Student: What is the target?

Tutor: A cysteine-rich protein from Gammaproteobacteria with a CPXCG motif, or possibly one domain of it. The site spans several strands and neighbouring loops, mixing acidic and hydrophobic side chains.

Student: Here is the target sequence: MDSQSESFDGYLKEKDIECPNCGEIISIIIDQTIKIQEYTEDCSVCCQAMIIRVNLDDEFNQLSISNETDPF

And the starting binder, a nanobody: QVQLVESGGGSAQPGGSLRLSCAVSGSGIRPLILGWFRQAPGKQRELVARIRRGSPEPNYADSVKGRFTISRDNGWNTVYLQSNSLKPEDSAVYYCNVVLRFLGSTKPEEYWGQGTQVTVSS

The predicted pose of the binder on its target:
């Protein structure tokens, strides 16, 4: 049982976001050693994909979350 | 219950190789980030290598680049560390590290293995 539940290793940061599909607040993990990254993660509540874009060098928009376009 | 089972540690000669494995199990889990850390006596635990689901490239510590390779199975239930060209400086306890979510959960959780000893002798 981990008594320090909000501590991740020193390279990871937990961030709360709003799922763009269902509105649920989801915590995601950002790897701070990578300044510019884009990856996909499924919302753990509604199961729809979220596209996560991180740019730690951008003073104003370091984190952007969007939904995927309609799958065909 | 989440369980991490590490294997593949042991002794090697300088220039040798070892392959570490860590199997992650639990009901309703979705692994997100898989990694390896190590800790030598008297030193702080340090990141060795890490991969993330949905991202194209692993992240490596500078001290192991070109010598170690992290990989995983298709289901993201097992992470591997292929450790080549081993040096005495690589001697440490190696820990598997997993960040995962349970189905339906809004918060990820971090789990650590018990550690497996790697000893590189001269």
């Amino acid at each position: 049982m981990d008594s320090q539940s909000e501590s991740f290793d020193g390279y990871l940061k937990e961030k709360d976001i709003e799922c763009p599909n269902c509105g649920e607040i989801i915590s995601i993990i950002i790897d701070q050693t990578i300044k510019i990254q884009e990856y996909t993660e499924d919302c753990s509540v509604c199961c729809q994909a979220m596209i996560i874009r991180v740019n730690l060098d951008d003073e104003f928009n370091q984190l952007s979350i969007s939904n995927e376009t309609d799958p065909f | 219950q989440v369980q991490l089972v590490e294997s593949g540690g042991g002794s090697a000669q300088p220039g040798g190789s070892l392959r570490l494995s860590c199997a992650v199990s639990g009901s309703g889990i979705r692994p997100l980030i898989l990694g390896w850390f190590r800790q030598a006596p008297g030193k702080q635990r340090e990141l060795v290598a890490r991969i993330r689901r949905g991202s194209p490239e692993p992240n490596y510590a500078d001290s192991v680049k070109g010598r170690f390779t992290i990989s995983r199975d298709n289901g993201w239930n097992t992470v591997y560390l292929q450790s080549n060209s081993l040096k005495p400086e690589d001697s440490a306890v190696y820990y598997c590290n997993v960040v995962l979510r349970f189905l339906g959960s809004t918060k990820p959780e971090e789990y650590w293995g018990q550690g497996t000893q790697v000893t590189v002798s001269s």

Tutor: Numbering is sequential along each chain, with no antibody scheme. The structures are computed, so every effect on binding is a prediction too.

Student: What does G54S+P108I do to the binder?

Tutor: The modelled interface deteriorates sharply. Before, G54 in CDR2 grazes target E38, Y39 and T40, while P108 in CDR3 rests on target S27 and I29. Afterwards there is no reliable pose, and either mutation could be responsible.

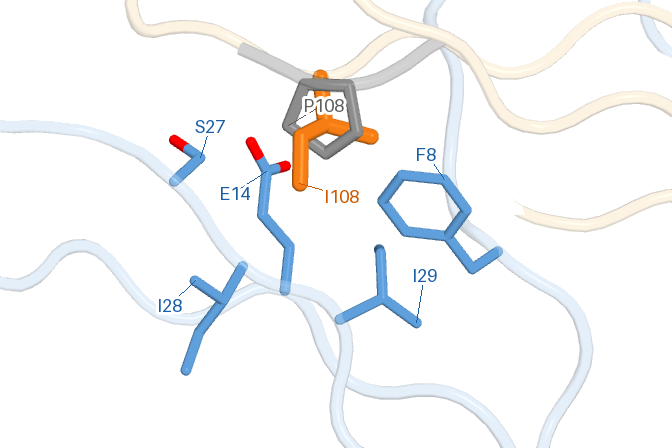
P108I near target F8, S27 and I29, with the old side chain gray, the new one orange and target residues blue. Throughout, dashed lines are the polar contacts of just the one model drawn; the text follows the consensus of the predictions, so the two can differ.

Student: And E57I+F102Y?

Tutor: That design is more likely to bind, by the model, and becomes the running best. Neither position 57 in CDR2 nor 102 in CDR3 touches the target consistently, before or after. Removing a negative charge might suit an acidic partner, but the contacts don't explain the gain.

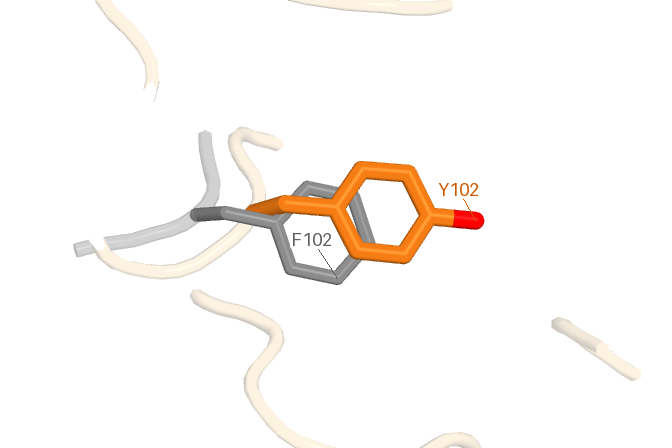
F102Y, with no target residue close enough to draw.

Student: What about G54S alone?

Tutor: The design is far less likely to bind, by the model. In the running best, G54 makes a backbone hydrogen bond with the backbone of target T40; with serine, no dependable pose emerges. This close approach may need glycine's small size or unusual backbone angles.

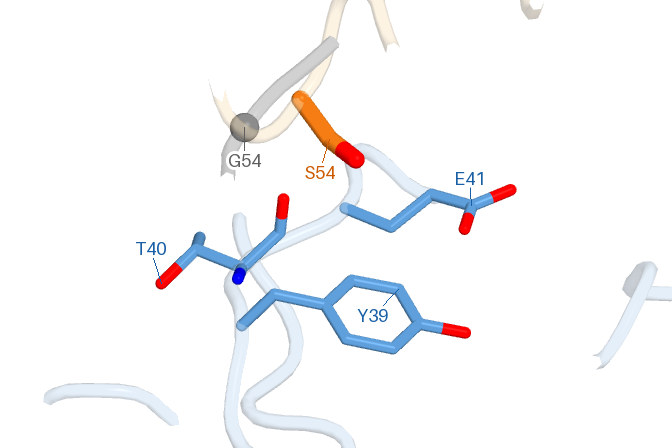
G54S beside target Y39, T40 and E41.

Student: How does P108V fare?

Tutor: The modelled interface deteriorates. P108 lies against target F8, S27 and I29, whereas valine leaves the pose uncertain. Valine is also hydrophobic, so proline's ring may matter for its shape or for stiffening CDR3.

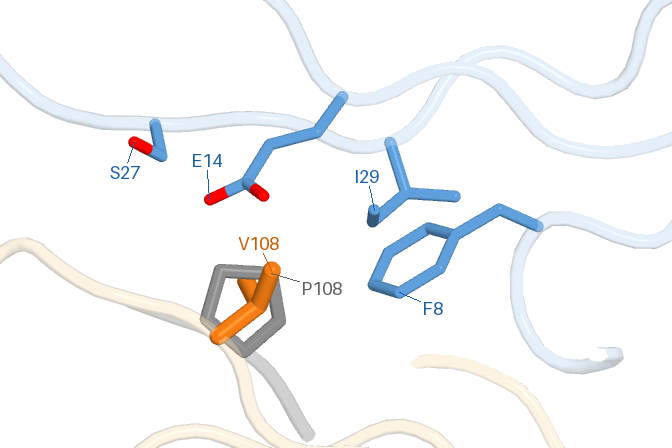
P108V near target F8, S27 and I29.

Student: What happens with R53E+R101Y?

Tutor: By the model, binding becomes less likely. Position 53 in CDR2 only brushes target T40 either way. In CDR3, Y101 keeps the hydrogen bond to the target's S27 backbone and meets S44, but loses arginine's salt bridge to target E41. Contacts form elsewhere, yet the bond between binder G54 and target T40 goes. Losing positive charge plausibly hurts, though neither mutation is isolated.

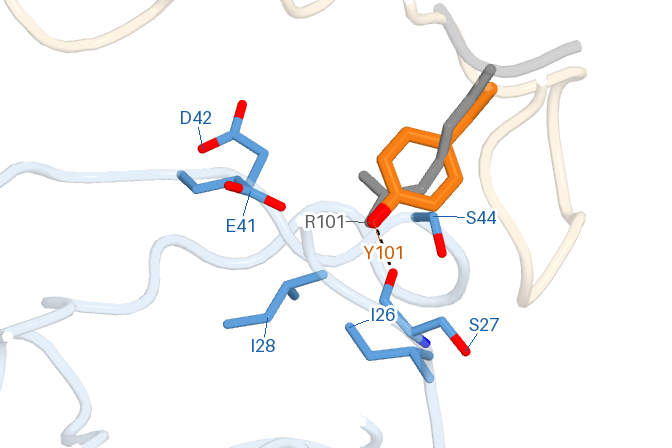
R101Y near target S27, E41 and S44.

Student: And I33L?

Tutor: The modelled interface improves, and this is the new running best. Both side chains at this CDR1 position pack against target I29, and framework L47 gains a backbone hydrogen bond to target Y11. Leucine's different branching may let the binder settle more comfortably.

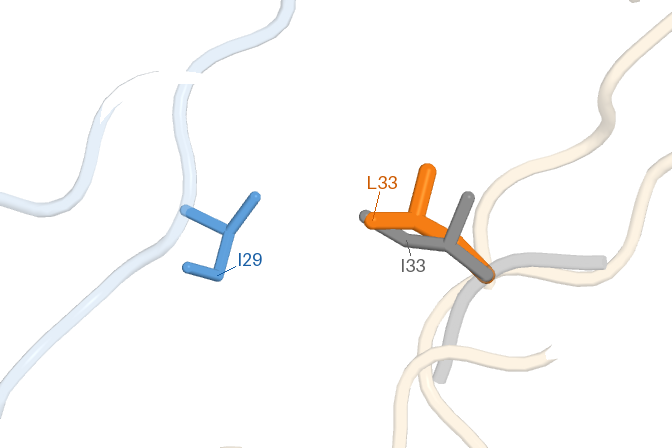
I33L beside target I29.

Student: What comes of R50F+K107L?

Tutor: A large deterioration of the modelled interface, with no trustworthy pose. The running best has R50 in CDR2 forming a salt bridge with target D9 and touching L12. K107 in CDR3 pairs with target E14 and D16 and hydrogen-bonds to S27. Hydrophobic replacements cannot supply those polar interactions, a likely cause, though the blame can't be divided.

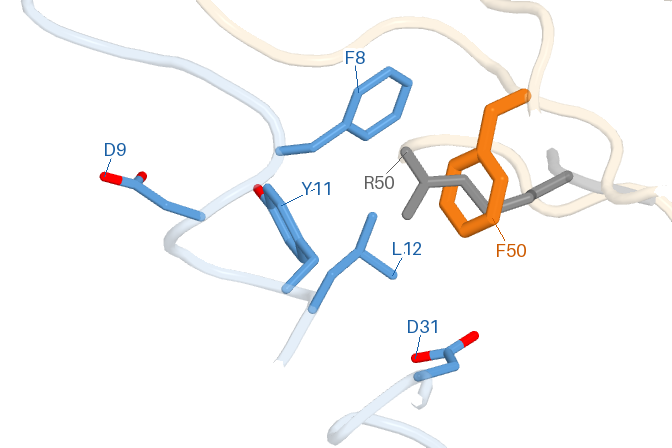
R50F near target D9, L12 and D31.

Student: How about S55N+N59A?

Tutor: This design is much less likely to bind, by the model. Within CDR2, N55 makes firmer contact with target Y39 than serine does. A59 still touches target I34 but loses asparagine's hydrogen bonds to target D31 and T33. That loss may be the cost, despite a new salt bridge from binder R52 to target E41.

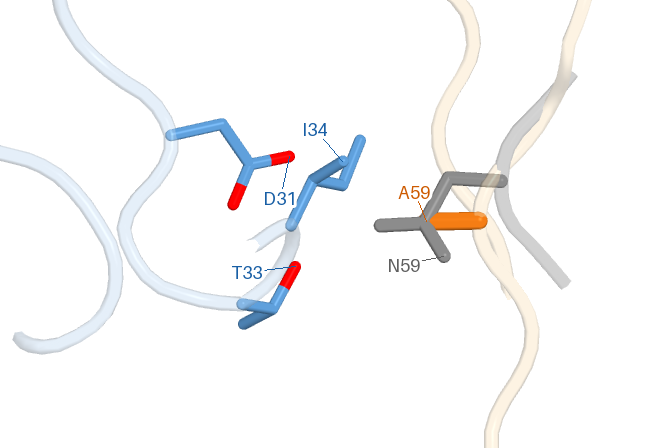
N59A near target D31, T33 and I34.

Student: What does R52V+R53T+E109W do?

Tutor: The modelled interface deteriorates greatly, leaving no clear pose. R52 in CDR2 normally hydrogen-bonds to the target's I29 backbone and to Y39, also lying against that tyrosine. Valine lacks the reach and the donors. Binder R53 and E109, the latter in CDR3, only skim target T40 and F8 respectively, so R52V is the leading suspect, though unproven.

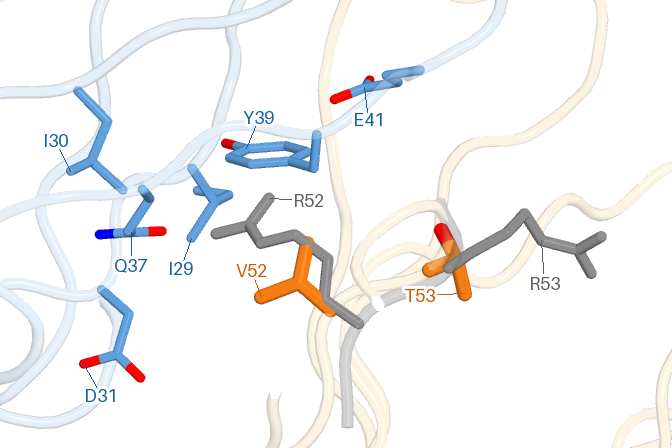
R52V+R53T near target I29, Y39 and E41.

Student: And L32R+R53E+G54N?

Tutor: By the model, binding is far less likely, and the pose is unresolved. The mutations replace L32 in CDR1, which leans on target E41, along with R53 and G54, both by target T40. The result fits a need for glycine at 54, as G54S suggests, but the other two may contribute.

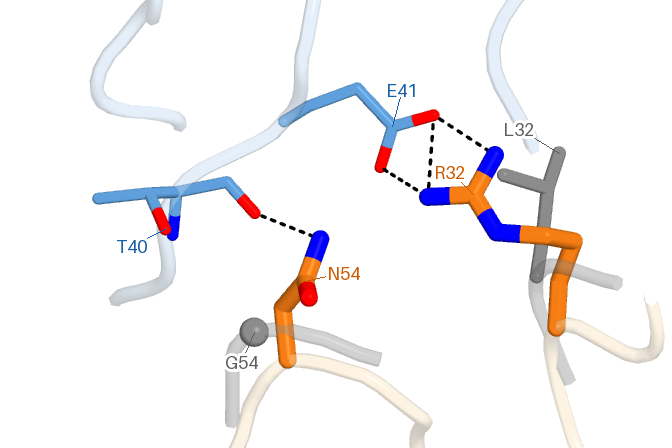
G54N+L32R near target T40 and E41.

Student: What about P58I+Y102F+L103E?

Tutor: The modelled interface improves, making this the running best, with phenylalanine restored at 102. Position 58 in CDR2 and the two CDR3 positions have no lasting target contact before or after. However, binder I57 now packs against target I34 and Q37, while binder N59 leaves I34 and P108 leaves target F8. Removing proline may let CDR2 shift, but no single mutation can be credited.

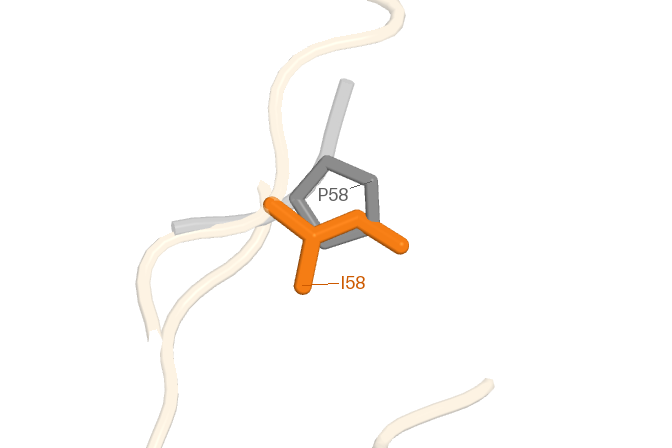
P58I, with no target residue near enough to show.

Student: How does R52K+R53Y+I57M turn out?

Tutor: It is far less likely to bind, by the model, and has no convincing pose. Lysine keeps the charge but may not reproduce R52's hydrogen bonds to target I29 and Y39. Binder I57's fit against target I34 and Q37 and R53's faint contact with T40 are also at stake, so the cause stays open.

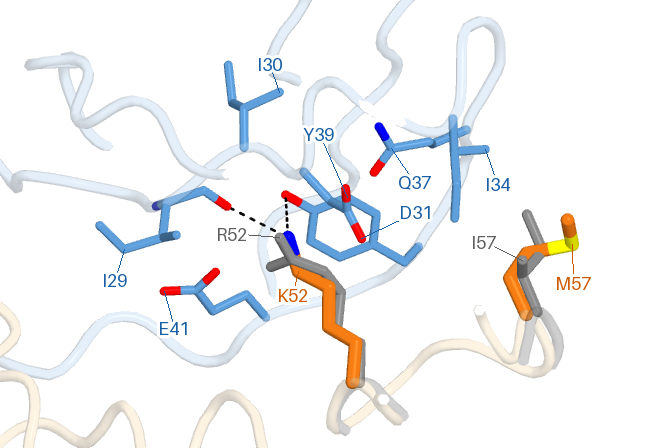
R52K+I57M near target I29, I34, Q37 and Y39.

Student: And I58P+K107R?

Tutor: The modelled interface deteriorates. R107 keeps the salt bridge to target E14 but loses lysine's hydrogen bond to target S27. Position 58 still makes no regular contact, yet with proline back, binder I57 leaves target I34 and Q37, supporting an indirect role. Binder S105 also loses its bond to target S44. Either mutation could account for the decline.

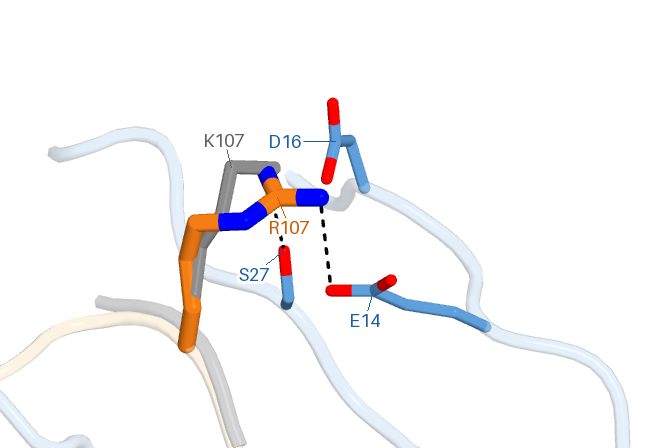
K107R near target E14, D16 and S27.

Student: What does R30P do?

Tutor: Binding becomes much less likely, by the model. R30 in CDR1 forms a salt bridge with target D42, while proline has no stable contact. Binder L47 and E110 also lose hydrogen bonds to target Y11 and D9, and new salt bridges from binder R50 and R52 don't compensate. Both the missing charge and proline's backbone constraint could matter.

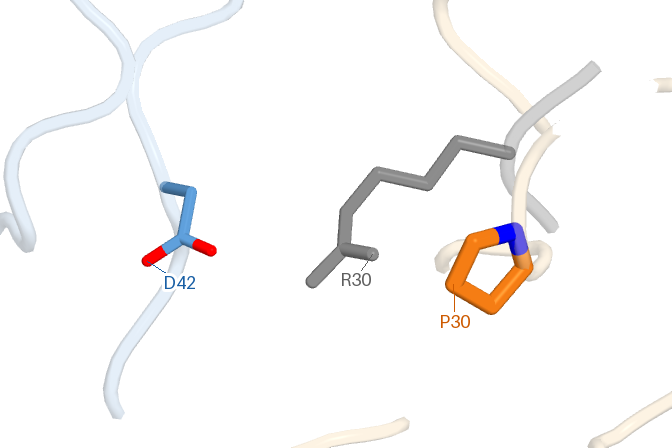
R30P beside target D42.

Student: What about N59D+T106E?

Tutor: The modelled interface deteriorates markedly. D59 keeps its hydrogen bond to target T33, but now faces target D31 as a like charge instead of bonding to it. E106 in CDR3 retains threonine's packing on target I26 and backbone bond with S27, but brings negative charge near target E24. Repulsion at either spot is a plausible cause.

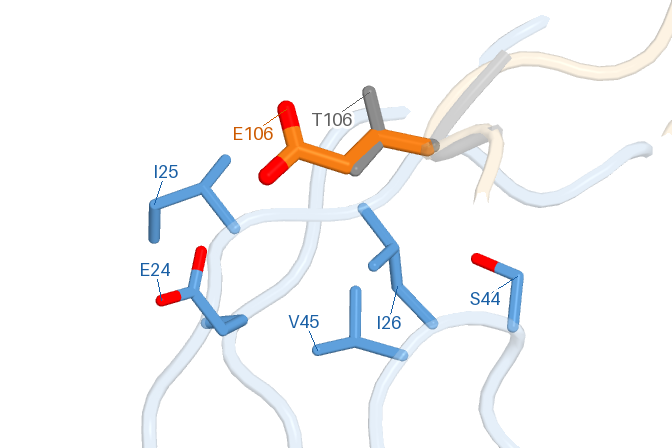
T106E near target E24, I26 and S44.

Student: And S55G+E109N?

Tutor: The modelled interface holds about steady, so the running best stays. Binder position 55 remains at the fringe of target E38 and Y39. N109 gains a hydrogen bond to target E6, and binder I57 trades target I34 for Y39, with no clear net benefit.

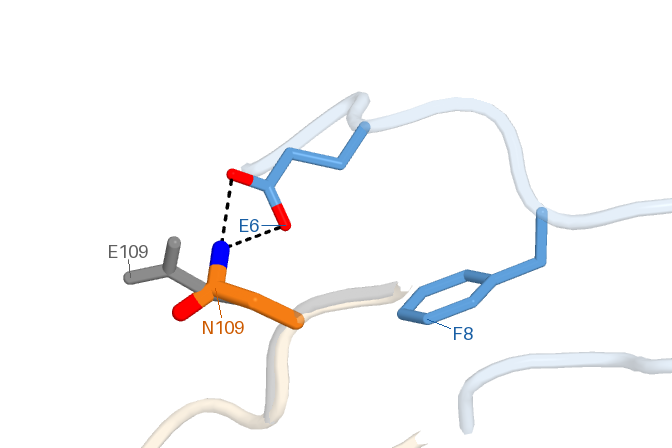
E109N near target E6 and F8.

Student: Which design is best overall?

Tutor: The one carrying I33L+E57I+P58I+L103E. By the model it is far more likely to bind than the start, though its predicted interface is only moderately confident.

Its sequence is: QVQLVESGGGSAQPGGSLRLSCAVSGSGIRPLLLGWFRQAPGKQRELVARIRRGSPIINYADSVKGRFTISRDNGWNTVYLQSNSLKPEDSAVYYCNVVLRFEGSTKPEEYWGQGTQVTVSS

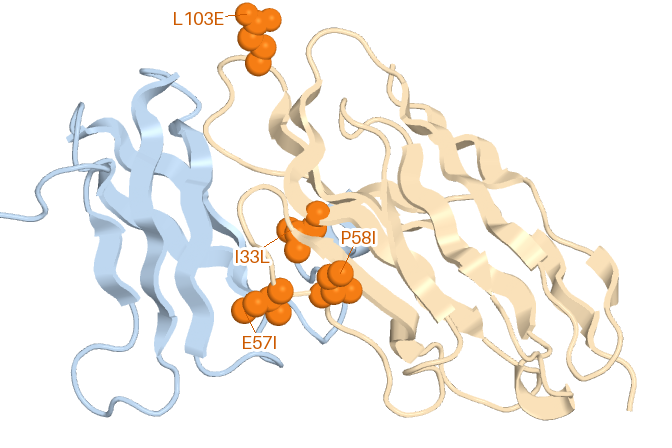
The final complex, with the target pale blue, the binder pale orange and side chains differing from the start as orange spheres.

Student: So what does this target want from a binder?

Tutor: The predictions favor positive side chains facing its acids: binder R30 at target D42, R50 at D9, R101 at E41 and K107 at E14. They favor hydrogen bonding from binder R52 to target I29 and Y39, and from neutral N59 to target D31 and T33. Of these, only R30 is mutated alone, so the others are less certain.

Shape appears to matter too: glycine at binder 54 against the target's T40 backbone, leucine at 33 and proline at 108 against target I29, and isoleucine at 57 against target I34 and Q37. Binder T106 adds a backbone bond with target S27.

The predictions argue against stripping those positive charges, enlarging G54, putting proline at binder 30 and perhaps 58, or placing acids near target D31 and E24.